Side-chain edits in a nanobody designed against rice cupincin

The target was the cupin type-1 domain of cupincin from Oryza sativa subsp. japonica: YHLGEESFRHWTRTRHGRFSVLERFPDEQVVGAAVGGYRVAVLEAAPRAFLQPSHYDADEVFYVKEGEGVIVLLREGRRESFCVREGDAMVIPAGAIVYSANTHSSKWFRVVMLLNPVSTPGHFEEYFPVGGDRPESFFSAFSDDVLQAAFNTRREELE

The starting nanobody, numbered sequentially along its chain, was: EVQLVESGGGTVQPGGSLRLSCEVSGTIRNVILVGWDRQAPGKQRELVATIIGDGIIFYADSVKGRFAISRDKDKNTVYLEMNNLKPEDTAVYYCDVDRKRSNPKRLEDSWGQGTQVTVSS

Computed backbone of the complex, before any changes:
Amino acid sequence: YHLGEESFRHWTRTRHGRFSVLERFPDEQVVGAAVGGYRVAVLEAAPRAFLQPSHYDADEVFYVKEGEGVIVLLREGRRESFCVREGDAMVIPAGAIVYSANTHSSKWFRVVMLLNPVSTPGHFEEYFPVGGDRPESFFSAFSDDVLQAAFNTRREELE
Amino acid sequence: EVQLVESGGGTVQPGGSLRLSCEVSGTIRNVILVGWDRQAPGKQRELVATIIGDGIIFYADSVKGRFAISRDKDKNTVYLEMNNLKPEDTAVYYCDVDRKRSNPKRLEDSWGQGTQVTVSS
């Protein structure tokens, strides 16, 4: 079974980043229900992008394909933080709130994600702490303008 | 060893203002993240505002435009200016500082005791 780039759907696409999810494997073309229950996704964050807090109803393993970043996990009143780079992998259990940033000034941060939904096989959702749908600021990198307006701070260079 | 002391909490009326301070003692080299979290009774702990790296700033949508995070490296202090406070801002506010350690990739995180903010009429 072969899936090219045309099989990815862009769930989120902005100038600060992209989140693309591979189409679900067709049942009649995939060996075993276990494989058909997984989803593959690609997360791409532009230089200095911030990915706001969210969680999935899926267990996740991600692999850093390119770049580096800071990952923060919030769960059950605990906070754990990591620096990750190209070649690193990380396991994030379902329900863990995660936020992250690409701290690099010029390189993209790209991760490949394997998701194992905990409720409905092959289906997962993203939840934001304040509720609602995926907000436009999911890939927010630039609050320099807000600081500049509030404190008369010179604006940083934009990408 | 790093110690965090939060201050500036209190009780205010809706629409009021408070300024939270977080004094950081000890060595603050290799600081990657500074920020403020909050936890209201019966709610999950949530990120309020953070500065990551050398200027990546994020505010939760519920506080954007009302709160301002800043850092004074000379005084080793992190601030949260809170304006136009609402009853839903009532929570314990926690200061966060994460530093890069030399050996493991896991950041060294530090928590304060928290400071109570209460917004009531």

All structures and outcomes here were computed rather than measured, and real binding may differ.

The first trial combined L33I in CDR1 with G55D in CDR2, and the modelled interaction stayed about as strong. L33 had only grazed target V72, R79 and Y99, whereas I33 rested against V70. D55 formed a salt bridge with target R48 where glycine had made no lasting contact. The pose also shifted, and the new contacts brought no net gain, so the starting design remained the reference for the next comparison.

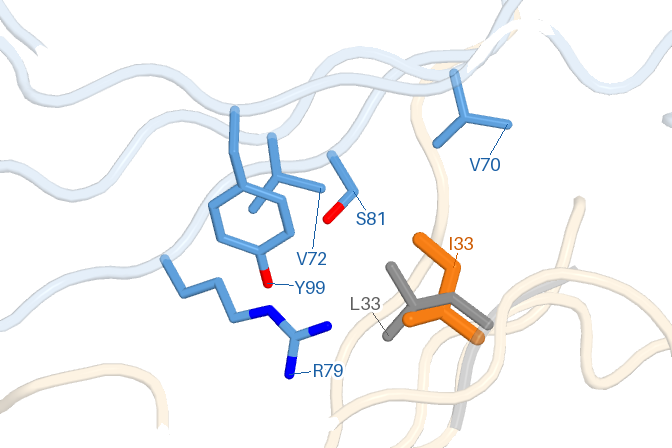
L33I is shown near target V70, V72, R79 and Y99, with the old side chain gray, the new one orange and target residues blue. These views use one predicted model apiece and draw its polar contacts as dashes; only those that persist from model to model count as bonds in the text.

D98T, in CDR3, was expected to reduce affinity. The aspartate had made a salt bridge with target R79 and a hydrogen bond to S81, and the variant could not be placed with confidence. Threonine can hydrogen-bond but carries no charge, which suggested that the pairing with arginine mattered.

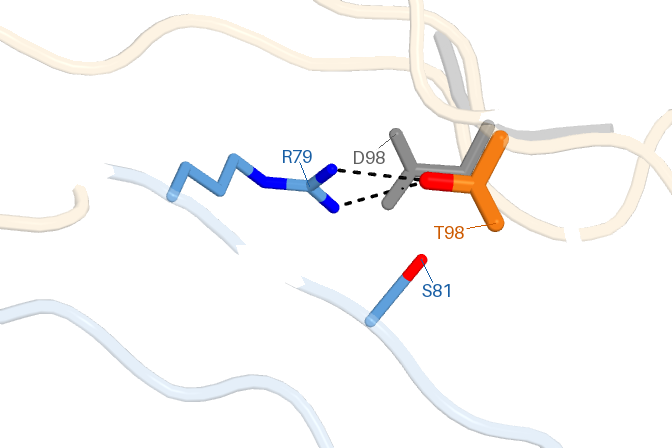
D98T is shown with target R79 and S81.

With L33Q alone, the modelled interaction became much weaker. The leucine's light contacts with target V72, R79 and Y99 gave way to an uncertain pose. They seemed too slight to explain so large a loss, although the earlier tolerance of isoleucine hinted that this position suited a nonpolar side chain.

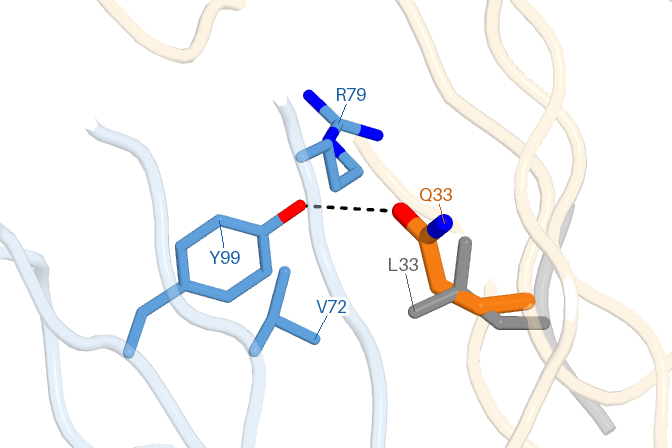
L33Q is shown beside target V72, R79 and Y99.

A variant carrying L33F, I56L and L107W was expected to be a far weaker binder, and no reliable pose emerged. In the reference, I56 of CDR2 lay against target R48, F50 and T103, while L107 of CDR3 lay along the target strand from S81 to C83, hydrogen-bonding to S81 backbone to backbone. All three replacements were hydrophobic, so size or shape was the likelier problem, but no single edit could be blamed.

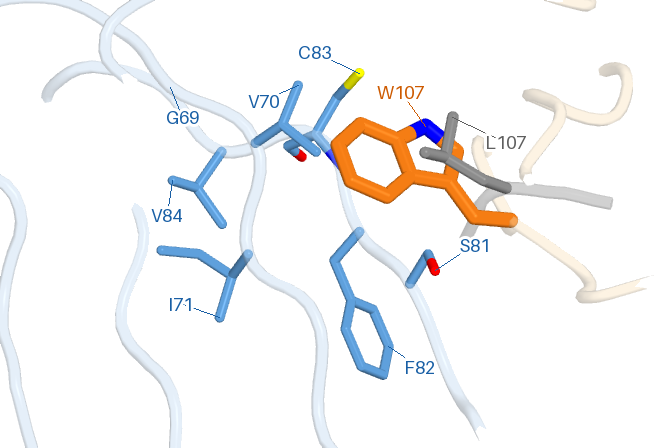
L107W is shown near target S81, F82 and C83, with the variant laid onto the reference pose.

Next came I32S with D96R, which together were expected to reduce affinity sharply. Binder I32 had touched target V70, and binder D96 had sat against target R79; afterwards the binding mode was unresolved. Repulsion between two arginines was one plausible cause, and the loss of a nonpolar contact another.

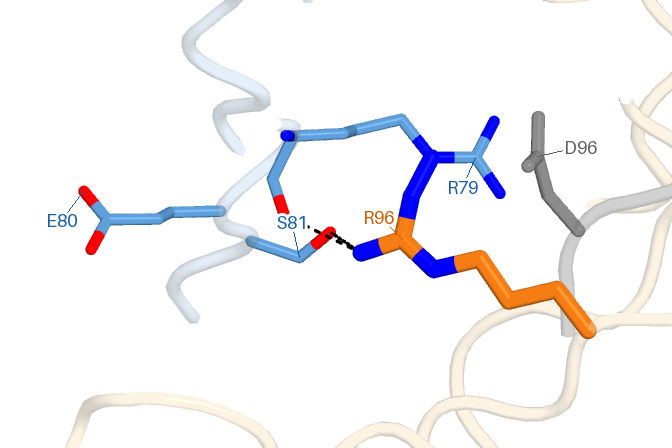
D96R is shown with target R79, E80 and S81.

The sixth trial joined L33I, G53N and K105R, and the modelled interaction grew stronger. I33 again met target V70, and N53 reached target T103, where glycine had had no consistent partner. R105 kept the lysine's backbone hydrogen bond with target C83 and salt bridge with D88, and added packing against R85 despite their like charges, as the flat ends of arginines can. The individual contributions were not separated, and all three edits passed into the new reference.

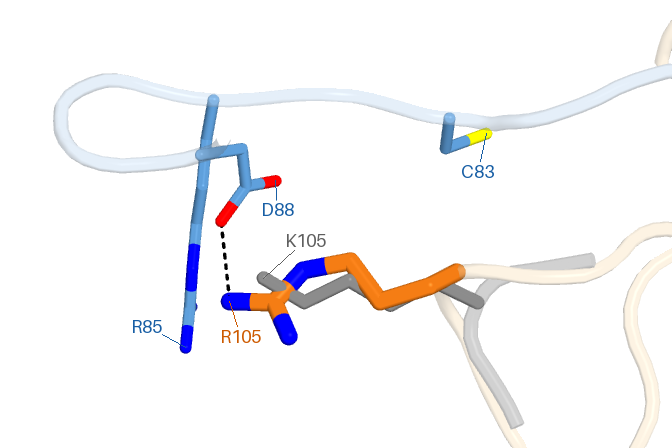
K105R is shown with target C83, R85 and D88.

Introducing I52V, R105N and L107H gave what was expected to be a much weaker binder, with no dependable pose. Binder I52 had covered target F50, V70 and A101, and valine offered less surface for that patch. Asparagine could not retain the salt bridge to target D88, and histidine put a polar ring where leucine had met target F82. Any of these might have contributed.

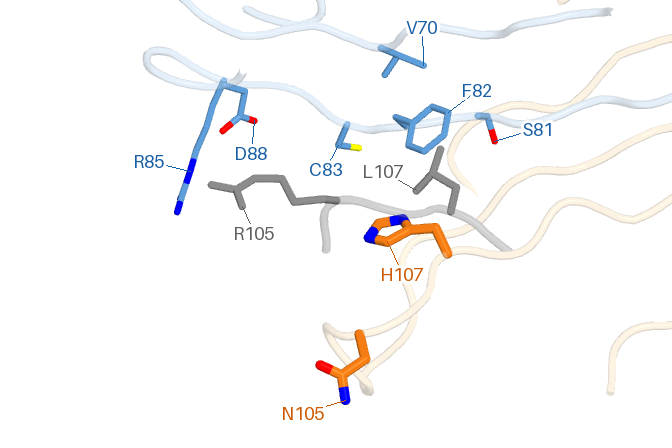
R105N and L107H are overlaid on the reference pose near target S81, F82, C83, R85 and D88.

The single edit I32W was expected to reduce affinity. In this reference I32 only brushed target V70, and tryptophan found no stable contact. Elsewhere, binder R105 lost its packing against target D88, as did binder L107 against target F82, suggesting that the bulky ring disturbed the seating of CDR3 indirectly.

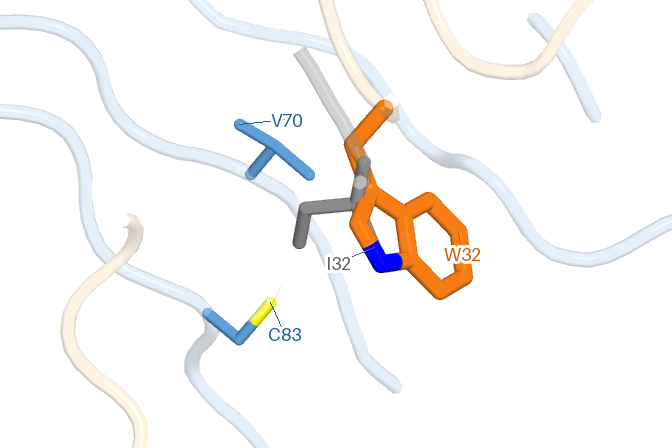
I32W is shown near target V70 and C83.

When L107W was tried by itself, the modelled interaction got far weaker. Leucine had fitted against target S81, F82 and C83, whereas the tryptophan variant had no convincing placement. The large ring probably could not be accommodated where the two backbones drew close enough to hydrogen-bond.

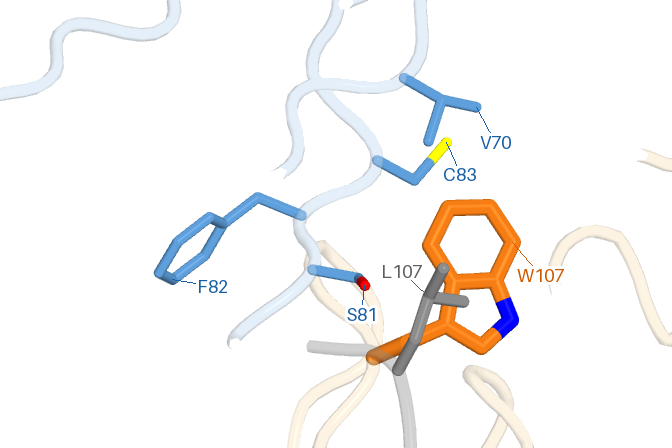
L107W is shown with target V70, S81, F82 and C83.

Pairing I33R with I56T was expected to reduce affinity greatly, and it left the pose uncertain. I33 had leaned on target V70, and I56 on target R48, F50, A101 and T103. Both edits brought polar groups to largely nonpolar contacts, a likely cost that could not be divided between them.

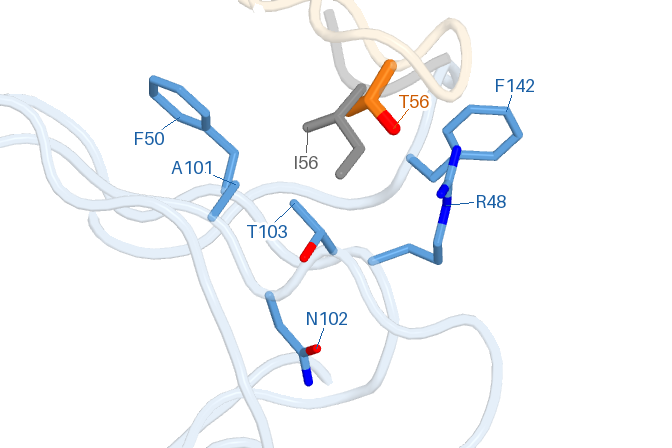
I56T is overlaid on the reference pose near target R48, F50, A101 and T103.

The variant with I56Y and L107V was expected to be a much weaker binder. No trustworthy pose was available to show why. Tyrosine may have crowded the isoleucine's site beside target R48 and F50, or the shorter, beta-branched valine may have fitted the target strand around F82 less well than leucine.

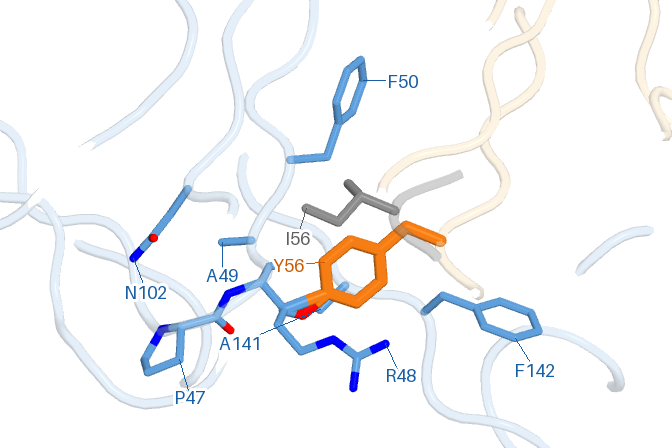
I56Y is shown near target R48, F50, N102 and F142.

After D98Y, the modelled interaction was far weaker, and the binder's position was in doubt. Like threonine before it, tyrosine removed the carboxylate that had engaged target R79 and S81, and it added considerable bulk. Both results pointed to a preference for a compact acidic residue.

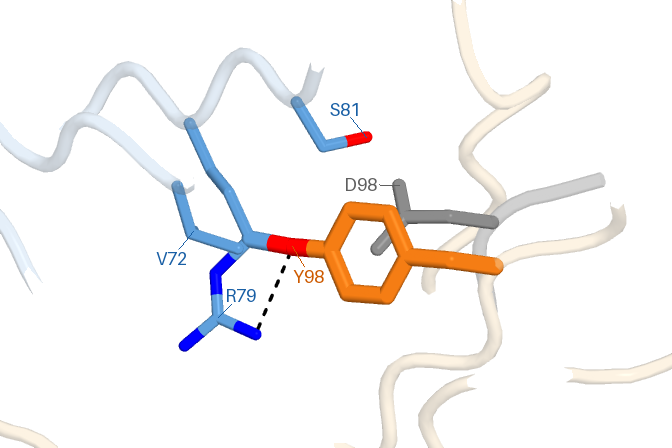
D98Y is shown with target V72, R79 and S81.

The next trial brought together N53Q, F58T and L107R, which were expected to reduce affinity severely. N53 had touched target T103, and the ring of F58 had lain against target F50, Q52 and P53. The variant had no well-defined pose. Losing that ring or putting a charge in place of L107 seemed plausible causes, though the longer amide could not be excluded.

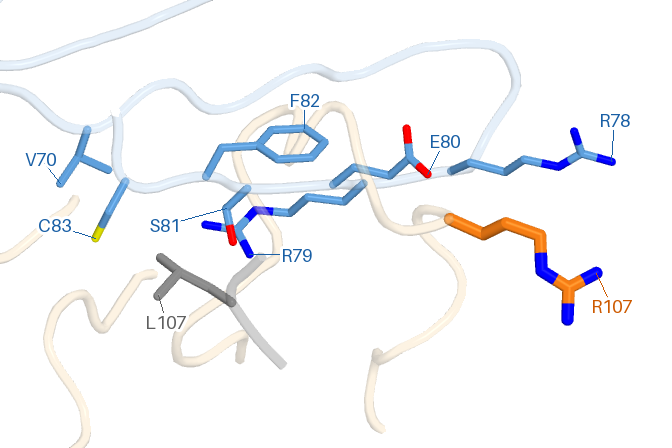
L107R is overlaid on the reference pose beside target E80, S81, F82 and C83.

D109Q, in CDR3, was expected to enhance affinity. The aspartate had formed a salt bridge with target R79, whereas glutamine only skimmed R79, E80 and S81; elsewhere, binder F58 gained a contact with target V130. The local contacts did not explain the gain, although binder D98 may have made another acid at target R79 dispensable. This variant became the reference.

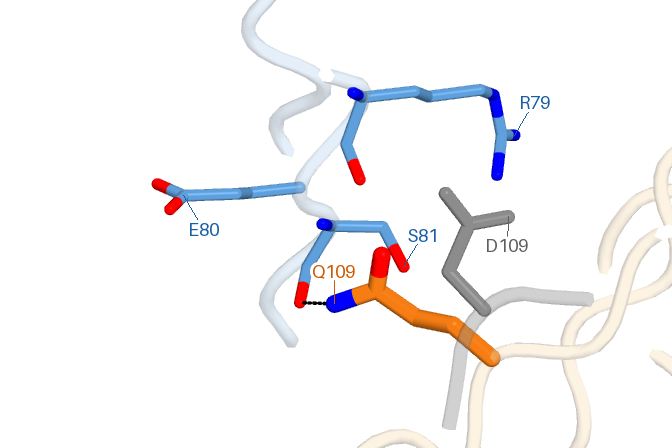
D109Q is shown with target R79, E80 and S81.

With I33Q, N53Y and P104M, the modelled interaction became much weaker. Q33 exchanged packing against target V70 for a hydrogen bond to Y99. Y53 still touched target T103 but lacked the hydrogen bond that asparagine made to its backbone in the reference, and M104 lost the proline's faint contact with target C83. The pose moved, parting binder I52 from target V70 and binder F58 from target V130. Given the earlier result for L33Q, the glutamine was a likely contributor.

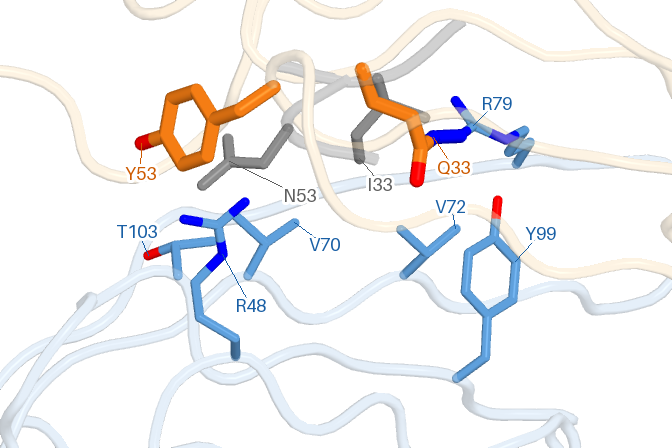
I33Q and N53Y are shown near target V70, Y99 and T103.

A design bearing I33P, I52Y and F58E was expected to be a far weaker binder and could not be positioned reliably. The original residues had together covered target F50, P53, V70, A101 and V130. Proline might have distorted CDR1, tyrosine might have been too large, and glutamate was probably a poor substitute for a ring on this nonpolar surface.

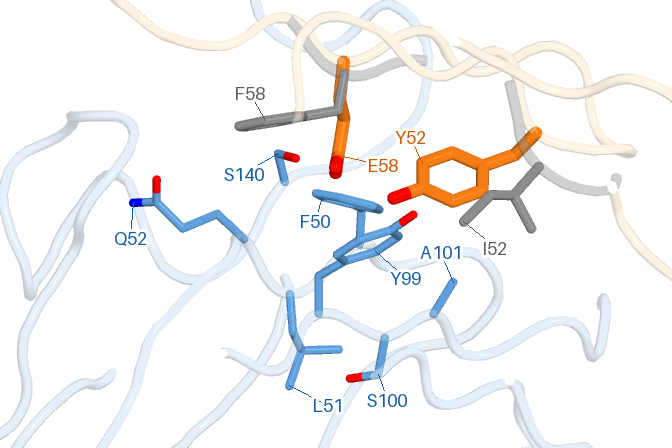
I52Y and F58E are overlaid on the reference pose near target F50, Q52 and A101.

G55V combined with S102G was expected to enhance affinity. G55 had made only glancing contact with target R48 and F142, whereas valine settled against R48, perhaps using the nonpolar stretch of that side chain. Binder position 102 had no persistent target contact before or after, but glycine might have helped CDR3 turn, so the credit remained unassigned. Both edits were kept.

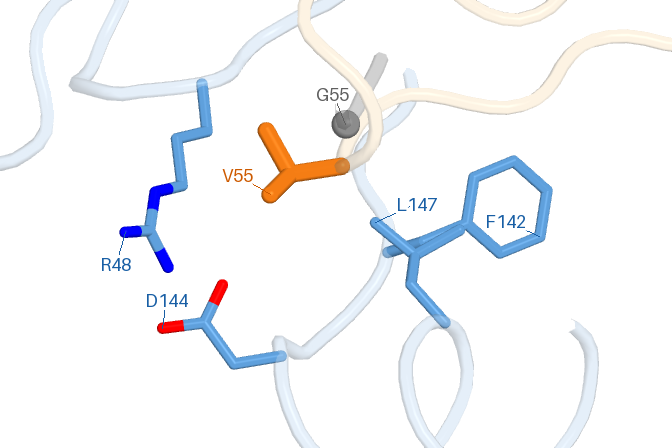
G55V is shown near target R48 and F142.

The best design overall thus carried L33I, G53N, G55V, S102G, K105R and D109Q. It was expected to be a far stronger binder than the starting nanobody, and its interface was predicted with moderate confidence. Its sequence was: EVQLVESGGGTVQPGGSLRLSCEVSGTIRNVIIVGWDRQAPGKQRELVATIINDVIIFYADSVKGRFAISRDKDKNTVYLEMNNLKPEDTAVYYCDVDRKRGNPRRLEQSWGQGTQVTVSS

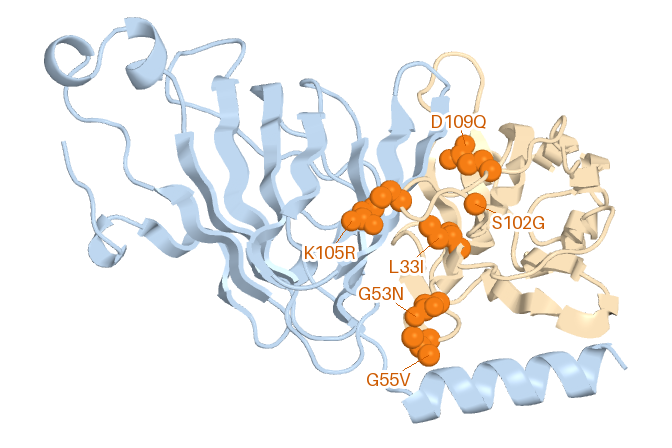
The final complex is shown with the target pale blue, the binder pale orange and the side chains that differ from the start as orange spheres.

Taken together, the predictions favored a binder that covered the target's nonpolar surface around F50, P53, V70 and A101 with aliphatic residues at binder positions 33, 52 and 56 and phenylalanine at 58. Beside these, binder N53 hydrogen-bonded to the backbone of target T103 and binder V55 met target R48, although all the CDR2 preferences rested on combined edits. The framework added contacts that were never varied, including binder L47 against target P53 and Y99, and binder D61 along the target loop from V130 to G132.

In CDR3, the predictions favored backbone pairing with target S81 and C83, with leucine at binder position 107 and complementary charges around it: binder D96 and D98 for target R79, binder R105 for target D88, and binder R106 for target E80. Not every salt bridge helped, since neutral glutamine was preferred to aspartate at 109. The clearest things to avoid were glutamine at 33, tryptophan at 32 or 107, and loss of the acid at 98. Less certainly, the predictions also disfavored polar or oversized replacements for the hydrophobic residues of CDR2.